# Reading an antibody interface on a metal-sensitive transcriptional repressor

The target is a bacterial metal-sensitive transcriptional repressor: MEMEEKKSCCANKTTKRPEEELRKLVNRLSRIEGQVNGVKKMLQNDAYCTDILIQVSACQAAFNSFTKELLASHIKGCVAEGIKNGDEEIVDELVRTLQKLMK

The starting binder is an antibody Fv: VH: QVQLVQSGAEVKKPGSSVKVSCKASGGTSGNVYFSWVRQAPGQGLEYLGEVNLLSGVTNYNKKFKGRVTITADKSTSTAYMELSSLRSEDTAVYYCARTYDQYGPDDDNDEYWGQGTMVTVSS VL: DVVMTQSPLSLPVTLGQPASISCRSSQSVLDSDGNNYLNWFQQRPGQSPRRLIYKGSNRDSGVPDRFSGSGSGTDFTLKISRVEAEDVGVYYCMQYDLDLFTFGQGTKLEIK

Modelled complex:
């Protein structure tokens, strides 16, 4: 009975991250939260529409950056480990997720 | 071209506050930040924080969180940095810089610096 | 806490000779987008800082081509191919993250 244990994050559908990686990702989200709150305050203070749209574009760019970072981490971590362990479903799951994101 | 002009030198007592201004001439457009950096005599550069000109959103170096307040006035293209509860180690030249979003397009990457404002804290 | 370490701290150079300044980061500044979030600044005596290099190797507008930046991850180098009199000053590297910018301690370049 040698191989009854599941591998770490992919088997349990959770992702444990090194402290530095988690801090970086949370910091990106905290910045985005501040930017969104800034847009809300601009609306409440009757800011010019074009100025608001510039900030909305910045929010979108920040979310895109976060998504790229999160995806890169997932590929380098869970997906790579899953491939090493012969988990073919992990690649199919990644492909389906990417297809939904790339509409 | 864009020019940043800071307010004049200040002499302050410990425990007081200082407010430094930084006015951009030549107009501003796009997603612009004003950043504040200081330099104690004979020392290196230290980042304090930034403010977005359009939204007023701030990001602070946590070393100074609670003592620094950075604001911007879009109508005058002016940023302000206020440092409270001054100590002798806050004696420094305070610089402002106008920058763009660090993750933005490379063609929005111009950076301009003010002339610096000497703040002296002495008893 | 990211620590940026420059060497040397003092760099006397003969006019017309090359100069090289090293910057080492305690954590990688290479992001998943392939960019190194590392800038180089020059501060001439009595002047404000001026950005020379952004994202590890890109020269700012108006920076002479004798300045070049190289490196990736944790180790970076600023090179001046031929030092001129106006190059005297202190050079700083700086790394980015979302809520903290960190400067190196500076390298003072002097003409011997």
């Amino acid at each position: 009975m040698e191989m009854e244990e599941k591998k770490s994050c992919c088997a349990n559908k959770t992702t444990k991250r090194p402290e530095e990686e988690l801090r970086k990702l949370v910091n990106r989200l905290s910045r985005i939260e501040g930017q969104v709150n800034g847009v809300k305050k601009m609306l409440q203070n009757d800011a010019y529409c074009t100025d608001i749209l510039i900030q909305v574009s910045a929010c979108q760019a920040a979310f895109n950056s976060f998504t790229k970072e999160l995806l890169a981490s997932h590929i380098k971590g869970c997906v790579a480990e899953g491939i090493k362990n012969g988990d073919e479903e992990i690649v199919d799951e990644l492909v389906r997720t990417l297809q939904k994101l790339m509409k | 071209q864009v020019q940043l002009v800071q307010s004049g030198a200040e002499v302050k007592k410990p425990g007081s506050s200082v407010k430094v201004s930084c006015k951009a001439s030549g107009g501003t457009s796009g997603n612009v930040y004003f950043s504040w950096v200081r330099q104690a005599p004979g020392q290196g550069l230290e980042y304090l924080g930034e403010v977005n000109l359009l939204s007023g959103v701030t990001n602070y170096n946590k070393k100074f969180k609670g003592r620094v307040t950075i604001t911007a006035d879009k109508s005058t293209s002016t940023a302000y940095m206020e440092l409270s509860s001054l100590r002798s180690e806050d004696t420094a030249v305070y610089y402002c810089a106008r920058t763009y979003d660090q993750y933005g397009p490379d063609d929005d990457n111009d950076e301009y610096w003010g002339q610096g404002t000497m703040v002296t804290v002495s008893s | 806490d990211v620590v940026m370490t420059q060497s040397p701290l003092s760099l006397p150079v003969t006019l017309g000779q090359p100069a090289s300044i090293s910057c080492r980061s305690s954590q990688s500044v290479l992001d998943s987008d392939g960019n190194n979030y590392l800038n180089w600044f020059q501060q001439r005596p009595g002047q404000s800082p001026r950005r020379l290099i952004y994202k590890g190797s890109n020269r700012d507008s108006g920076v002479p081509d004798r300045f070049s930046g190289s490196g990736s991850g944790t180790d970076f180098t600023l090179k001046i191919s031929r030092v001129e009199a106006e190059d005297v000053g202190v050079y700083y590297c700086m790394q980015y993250d979302l809520d903290l910018f960190t400067f190196g301690q500076g390298t003072k370049l002097e003409i011997k």

HC and LC mark the binder's heavy and light chains, each numbered sequentially, and residues without a chain label belong to the target. Every structure and outcome here is a computational prediction, and none has been checked by experiment.

The site is helical. At one end, HC Asn31 and HC Asn52 hydrogen-bond to Gln55, while HC Leu54, HC Ser55 and HC Val57 cover a patch that includes Gly34, Gly38, Met42 and Ile54. Salt bridges join HC Glu50 to Arg31 and HC Lys74 to Asp51. The light chain meets a charged surface around Glu20, Arg28 and Glu69. Each round mutates the working design, the best so far, and is judged against it.

## The heavy chain around Gln55

Q: What happens in round 1 if we change HC asparagine 52 to serine?

A: Computed binding goes down. The asparagine in CDR-H2 hydrogen-bonds to Gln55, whereas serine only grazes it. Serine is polar too, but probably too short to span the gap, so the asparagine stays.

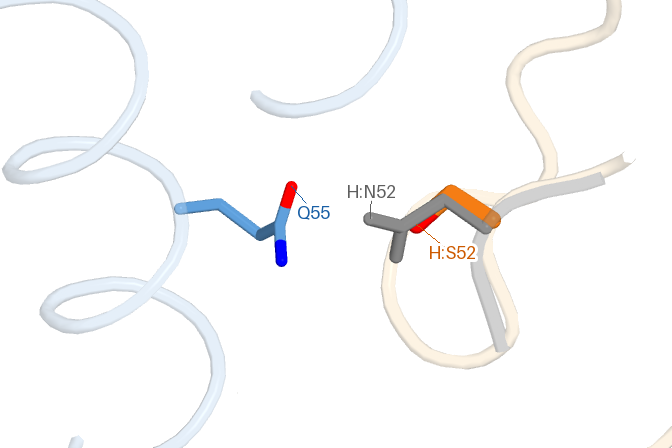
HC asparagine 52 to serine beside Gln55, with the old side chain gray, the new one orange and the target blue. Throughout, dashed lines are the polar contacts of just the one model drawn; only those that persist from model to model count as bonds in the text.

Q: Round 2 pairs HC serine 55 to tyrosine with LC serine 32 to asparagine. What would you expect?

A: The pair is predicted to impair binding severely and is dropped. HC Ser55 sits against Gly38, Met42 and Gln55, and LC Ser32 hydrogen-bonds to Glu69. The variant cannot be placed reliably, so its contacts are unknown. A tyrosine ring may crowd the Met42 patch, but either mutation could be responsible.

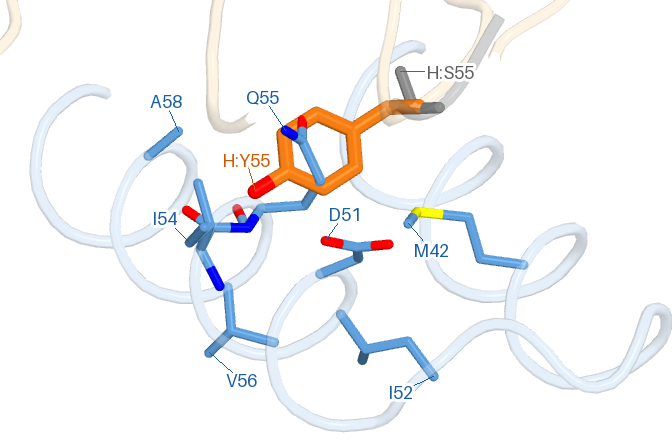
HC serine 55 to tyrosine, laid onto the earlier design's pose near Met42, Asp51, Ile54 and Gln55.

Q: How does round 3 fare, with HC glutamate 50 to tyrosine and HC leucine 54 to tyrosine?

A: This is expected to hurt, and neither is kept. HC Tyr50 gives up the salt bridge to Arg31 and finds no lasting partner. HC Tyr54 still lies against Asp51 and Gln55 but misses Ile54. Elsewhere, LC Gln27 gains a hydrogen bond to Arg23 and LC Leu98 leaves Arg28. The cost cannot be assigned to one tyrosine.

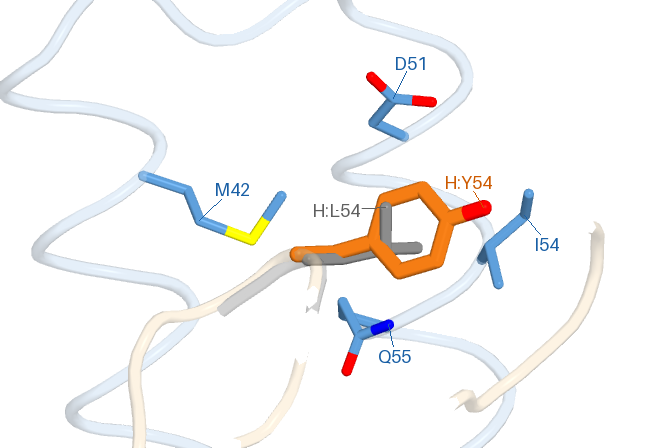
HC leucine 54 to tyrosine among Met42, Asp51, Ile54 and Gln55.

Q: In round 4, HC glycine 30 to asparagine accompanies HC asparagine 52 to serine. Which way does it go?

A: Computed binding falls, leaving the working design unchanged. HC Gly30 only brushes Ile54, and the variant has no trustworthy pose to inspect. Losing the bond from HC Asn52 to Gln55, as in round 1, is a plausible cause.

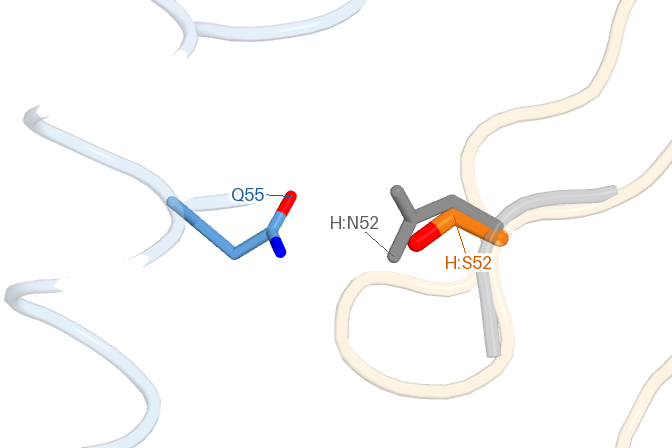
HC asparagine 52 to serine, shown with Gln55.

## CDR-H3 and the middle of the site

Q: Round 5 changes HC glutamine 102 to arginine and HC tyrosine 103 to asparagine. What follows?

A: Computed binding goes up, and both mutations enter the working design. HC Tyr103 only skims Arg28 and Ser65, while the compact asparagine settles against Ala61 and hydrogen-bonds to Ser65. HC Gln102 has no stable contact, and the arginine brings its positive charge near Arg28, which would normally repel. The contacts make the asparagine the easier explanation, but the round does not separate the two.

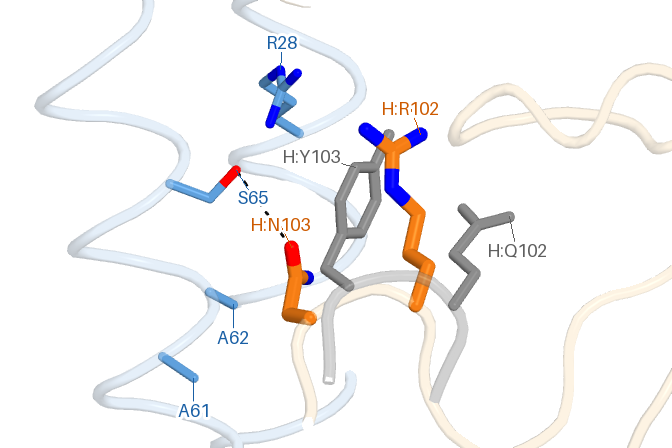
HC glutamine 102 to arginine and HC tyrosine 103 to asparagine, with Arg28, Ala61, Ala62 and Ser65.

Q: What about HC valine 57 to alanine with LC tyrosine 96 to asparagine, in round 6?

A: Predicted binding drops sharply, so both are discarded. The valine rests on Gly34, where the lack of a side chain exposes the helix, and alanine hardly reaches Gly34 or Gln35. HC Leu54 also loses Asp51, and LC Ser32 loses a hydrogen bond to Glu69. Neither residue at LC 96 holds the target, though the tyrosine might support the binder's own loops.

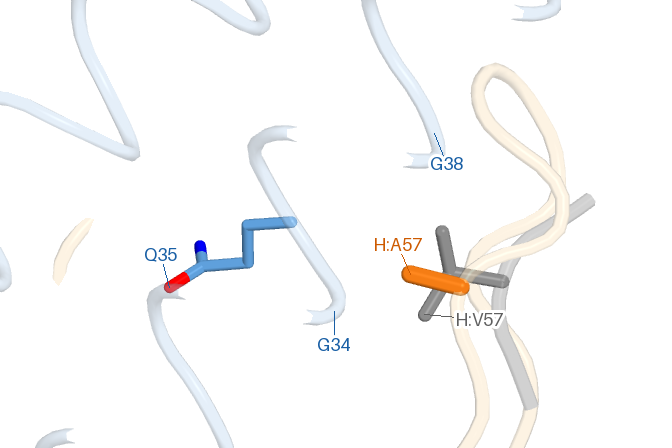
HC valine 57 to alanine opposite Gly34, Gln35 and Gly38.

## The light chain around Glu69

Q: Round 7 tries LC serine 32 to arginine and LC leucine 98 to proline. What is your guess?

A: The combination is predicted to impair binding and is set aside. LC Arg32 lies along Lys68, Glu69 and Ala72, but forfeits serine's hydrogen bonds to Glu69 and approaches the positive Lys76. LC Leu98 by now only grazes Lys24 and Arg31, whereas proline presses against Lys24. LC Asp97 also gains a salt bridge to Arg28. The lost bonds and charge repulsion may outweigh these additions.

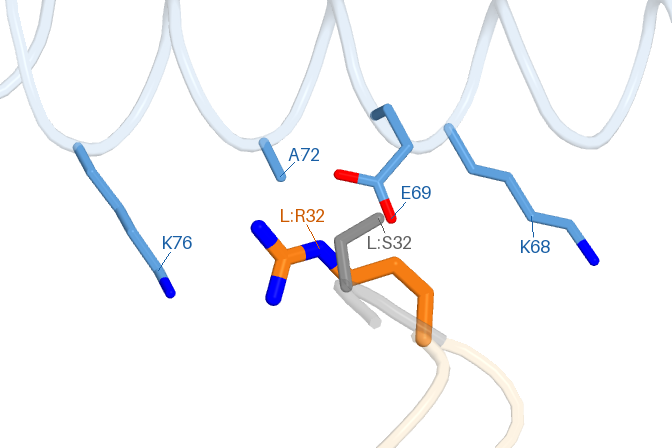
LC serine 32 to arginine near Lys68, Glu69, Ala72 and Lys76.

Q: And LC aspartate 31 to tyrosine on its own, in round 8?

A: Computed binding stays about level, and the aspartate remains. It forms a salt bridge with Arg28 but sits near the negative Glu69, while tyrosine makes only glancing contact with these and Lys24. Attraction and repulsion disappear together and may cancel. A similar trade occurs elsewhere, as HC Glu50 loses its bridge to Arg31 and HC Arg102 is no longer close to Arg28.

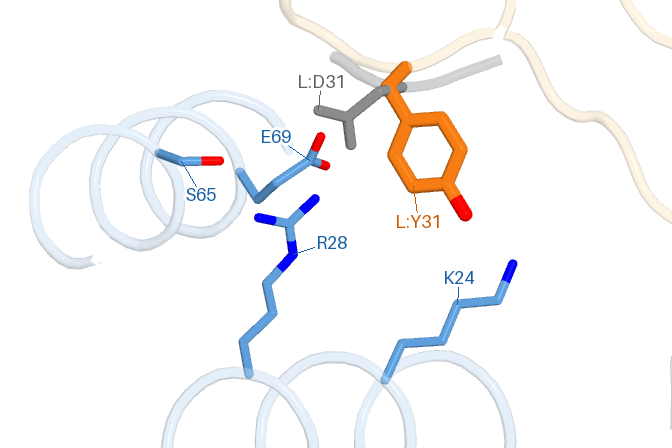
LC aspartate 31 to tyrosine with Lys24, Arg28, Ser65 and Glu69.

## CDR-H2 and the helix from Lys24 to Met42

Q: Round 9 brings HC leucine 54 to tryptophan and HC valine 57 to histidine. What do the rings do?

A: They are expected to make little difference and are not adopted. Tryptophan keeps Asp51 and Gln55 but loses Ile54, while histidine extends from Gly34 to Arg31 and Gln35. HC Asp101 gains a salt bridge to Arg31. Against that, HC Asn31 loses its hydrogen bond to Gln55, HC Ser55 its packing there, and HC Lys74 its bridge to Asp51. Gains and losses appear to balance.

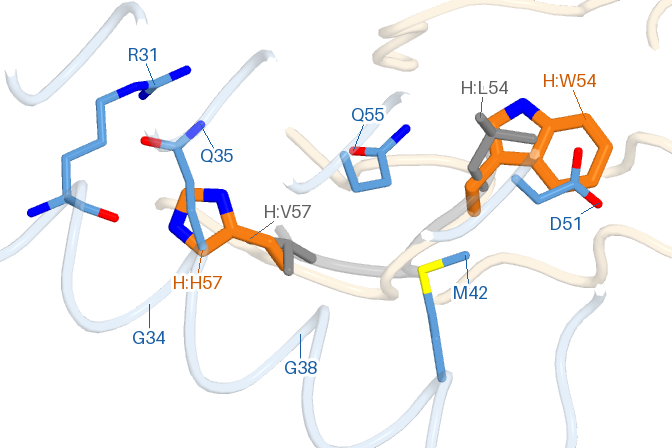
HC leucine 54 to tryptophan and HC valine 57 to histidine, with Arg31, Gly34, Gln35, Asp51 and Gln55.

Q: What does HC asparagine 59 to aspartate do in round 10?

A: Predicted binding is essentially unchanged, so the asparagine stays. It lightly touches Arg31, and a negative charge might seem a natural partner, yet aspartate makes no lasting contact. Being near an arginine does not guarantee a salt bridge.

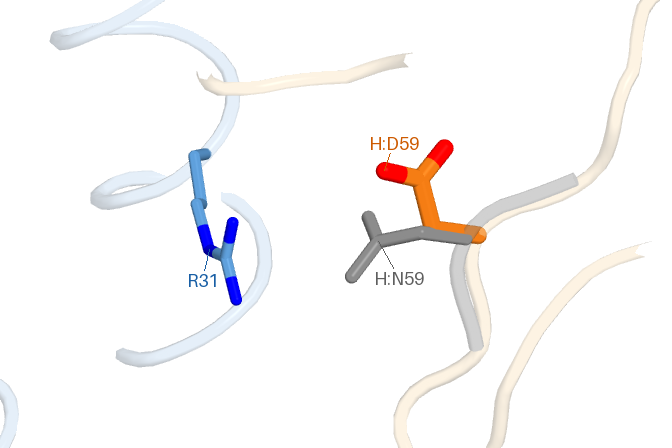
HC asparagine 59 to aspartate near Arg31.

Q: Round 11 combines HC serine 55 to aspartate with LC leucine 98 to isoleucine. How does it turn out?

A: Computed binding goes far down, and the pair is rejected. No dependable pose emerges, so we can reason only from the old contacts. LC Leu98 is loosely engaged, whereas HC Ser55 fits against Gly38, Met42 and Gln55, where burying a charge could be costly.

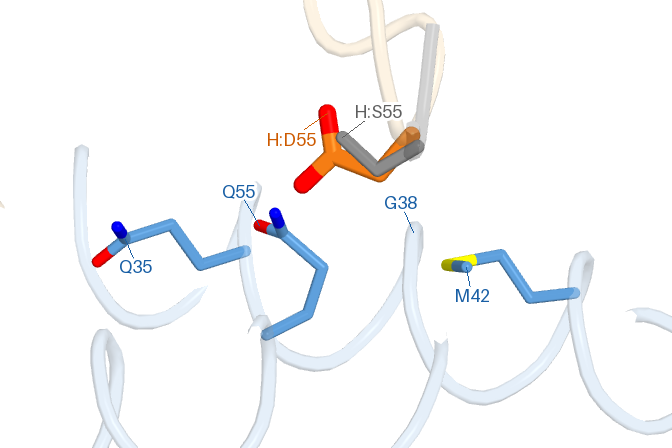
HC serine 55 to aspartate beside Gln35, Gly38, Met42 and Gln55.

Q: What comes of LC serine 28 to lysine plus LC aspartate 31 to alanine, in round 12?

A: Predicted binding hardly moves, and the working design stands. LC Lys28 turns a faint contact with Lys24 into a backbone hydrogen bond. LC Ala31 sheds both the bridge to Arg28 and the repulsion from Glu69. As in round 8, the aspartate looks replaceable.

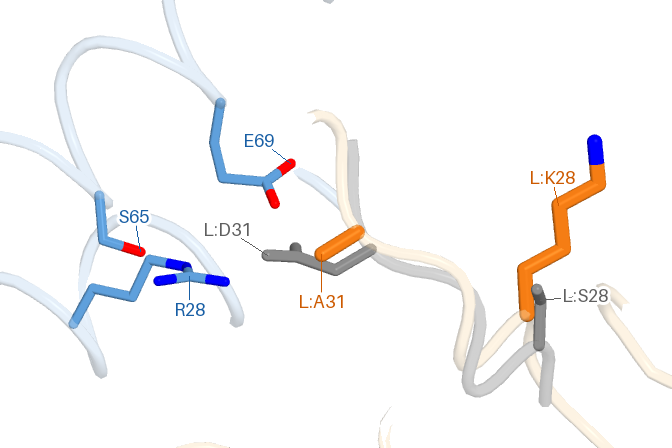
LC serine 28 to lysine and LC aspartate 31 to alanine, with Arg28, Ser65 and Glu69.

## Along the helix from Ile54 to Glu69

Q: Round 13 takes HC glycine 30 to aspartate and HC asparagine 52 to glutamine. What do you predict?

A: This is expected to hurt badly, and neither is retained. HC Asp30 loses glycine's slight touch on Ile54. HC Gln52 keeps an amide but loses the hydrogen bond to Gln55. HC Leu54 comes off Ile54 and HC Asn103 off Ala61, although LC Gln27 gains a bond to Arg23. Shorter and longer residues at HC 52 both miss the Gln55 bond, suggesting that reach matters, though replacing the flexible glycine may also cost something.

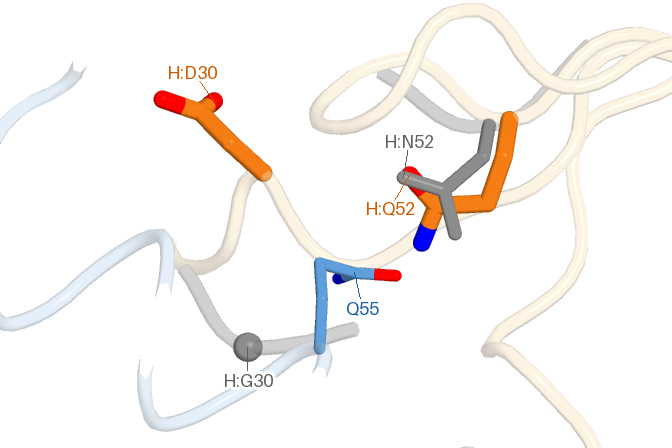
HC glycine 30 to aspartate and HC asparagine 52 to glutamine, shown with Gln55.

Q: Suppose round 14 changes HC asparagine 103 to tyrosine and LC tyrosine 96 to aspartate. What then?

A: Computed binding declines, so the pair is left behind. HC Tyr103 trades the Ser65 hydrogen bond and Ala61 packing for weak contact with those residues and Arg28. HC Arg102 now neighbors Arg31 instead of Arg28. LC 96 still has no stable target contact, but LC Ser32 again loses a bond to Glu69, as in round 6, hinting at an indirect role for LC Tyr96.

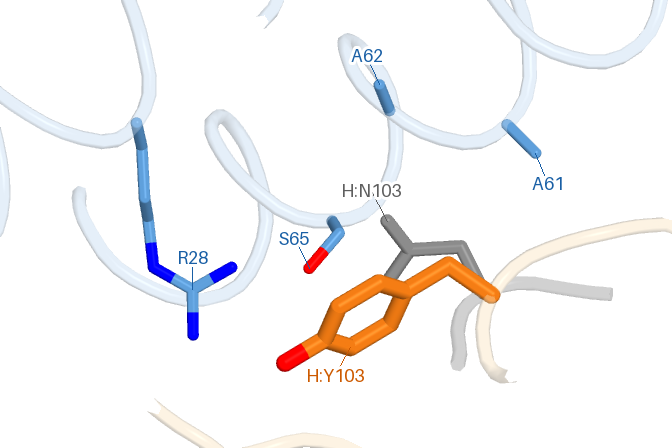
HC asparagine 103 to tyrosine near Arg28, Ala61, Ala62 and Ser65.

Q: What is the effect of HC serine 55 to methionine alone, in round 15?

A: It is predicted to impair binding greatly, and serine stays. Methionine keeps serine's partners and adds Gln35, but HC Asn52 loses its bond to Gln55, HC Leu54 leaves Ile54, and HC Asn103 leaves Ala61. The longer side chain probably wedges the surfaces apart. A tight space would also fit the tyrosine and aspartate results.

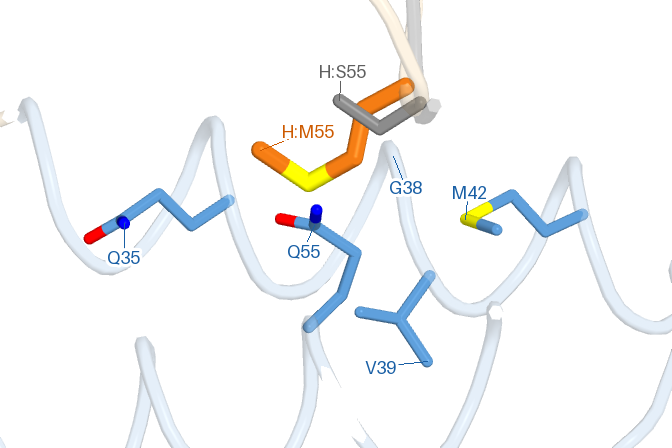
HC serine 55 to methionine among Gln35, Gly38, Val39, Met42 and Gln55.

Q: Round 16 changes LC aspartate 33 to glutamate. What does an extra methylene do?

A: It is expected to help, and it joins the working design. The aspartate has no steady partner, while glutamate lies against Lys68 and forms a salt bridge with it. The charge is the same, so added reach is the likely reason. The gain comes even though LC Asp31 loses its bridge to Arg28.

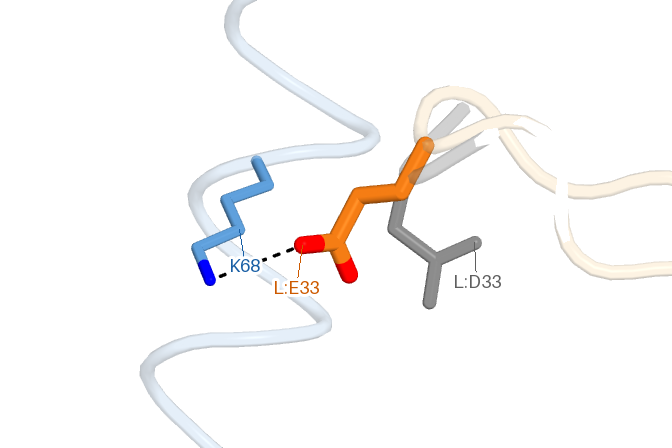
LC aspartate 33 to glutamate beside Lys68.

Q: In round 17, HC asparagine 103 to tyrosine comes with LC leucine 100 to proline. Which way does this go?

A: The pair is predicted to improve binding and is carried forward. In place of asparagine's Ala61 contact and Ser65 bond, the tyrosine now rests against Arg28, Ala62 and Ser65. Neither residue at LC 100 holds the target, but neighboring LC Asp99 gains a backbone hydrogen bond to Asn27 and a salt bridge to Arg31, and HC Asn59 settles against Arg31. Proline may stiffen CDR-L3 in a useful shape, though it is never tested alone. Comparison with round 14 suggests that the tyrosine's fit depends on its surroundings.

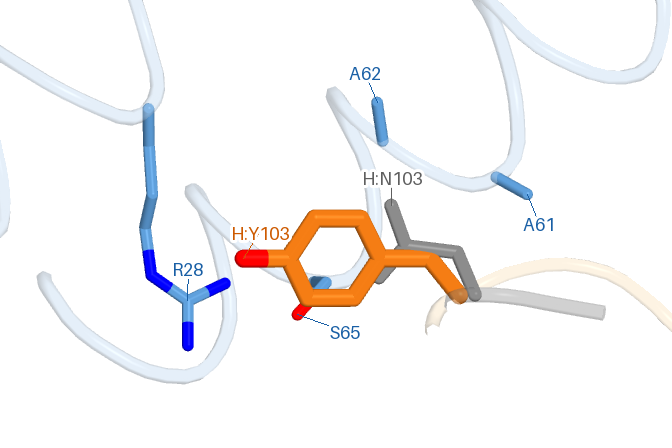
HC asparagine 103 to tyrosine with Arg28, Ala61, Ala62 and Ser65.

## The whole interface

The best design overall comes from round 17: VH: QVQLVQSGAEVKKPGSSVKVSCKASGGTSGNVYFSWVRQAPGQGLEYLGEVNLLSGVTNYNKKFKGRVTITADKSTSTAYMELSSLRSEDTAVYYCARTYDRYGPDDDNDEYWGQGTMVTVSS VL: DVVMTQSPLSLPVTLGQPASISCRSSQSVLDSEGNNYLNWFQQRPGQSPRRLIYKGSNRDSGVPDRFSGSGSGTDFTLKISRVEAEDVGVYYCMQYDLDPFTFGQGTKLEIK

It differs from the start by HC glutamine 102 to arginine, LC aspartate 33 to glutamate and LC leucine 100 to proline. Its computed binding is far better than the starting design's, and its interface is predicted with confidence.

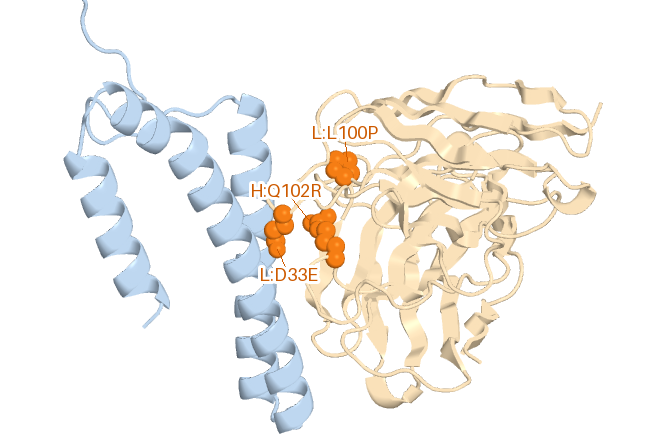
The final complex, with the target pale blue, the binder pale orange and side chains that differ from the start as orange spheres.

So what does this target want? Around Gln55, the predictions favor a close fit: asparagine at HC 52 for its hydrogen bond, a small serine at HC 55, and enough bulk at HC 54 and HC 57 to cover the helices. Leucine and valine serve there, and a tryptophan and histidine pair offers no advantage.

In the middle, they favor HC Tyr103 together with LC Pro100, in a design where the acidic HC Glu50 and LC Asp99 meet Arg31. Farther along, they favor serine at LC 32 to hydrogen-bond with Glu69 and glutamate at LC 33 to reach Lys68, while LC 31 tolerates quite different side chains.

The predictions argue most directly against enlarging HC 55 or shortening HC 52. On the weaker evidence of paired mutations, they also discourage a charge at HC 55, glutamine at HC 52, alanine at HC 57, arginine at LC 32, and replacing LC Tyr96, even though it has no steady hold on the target.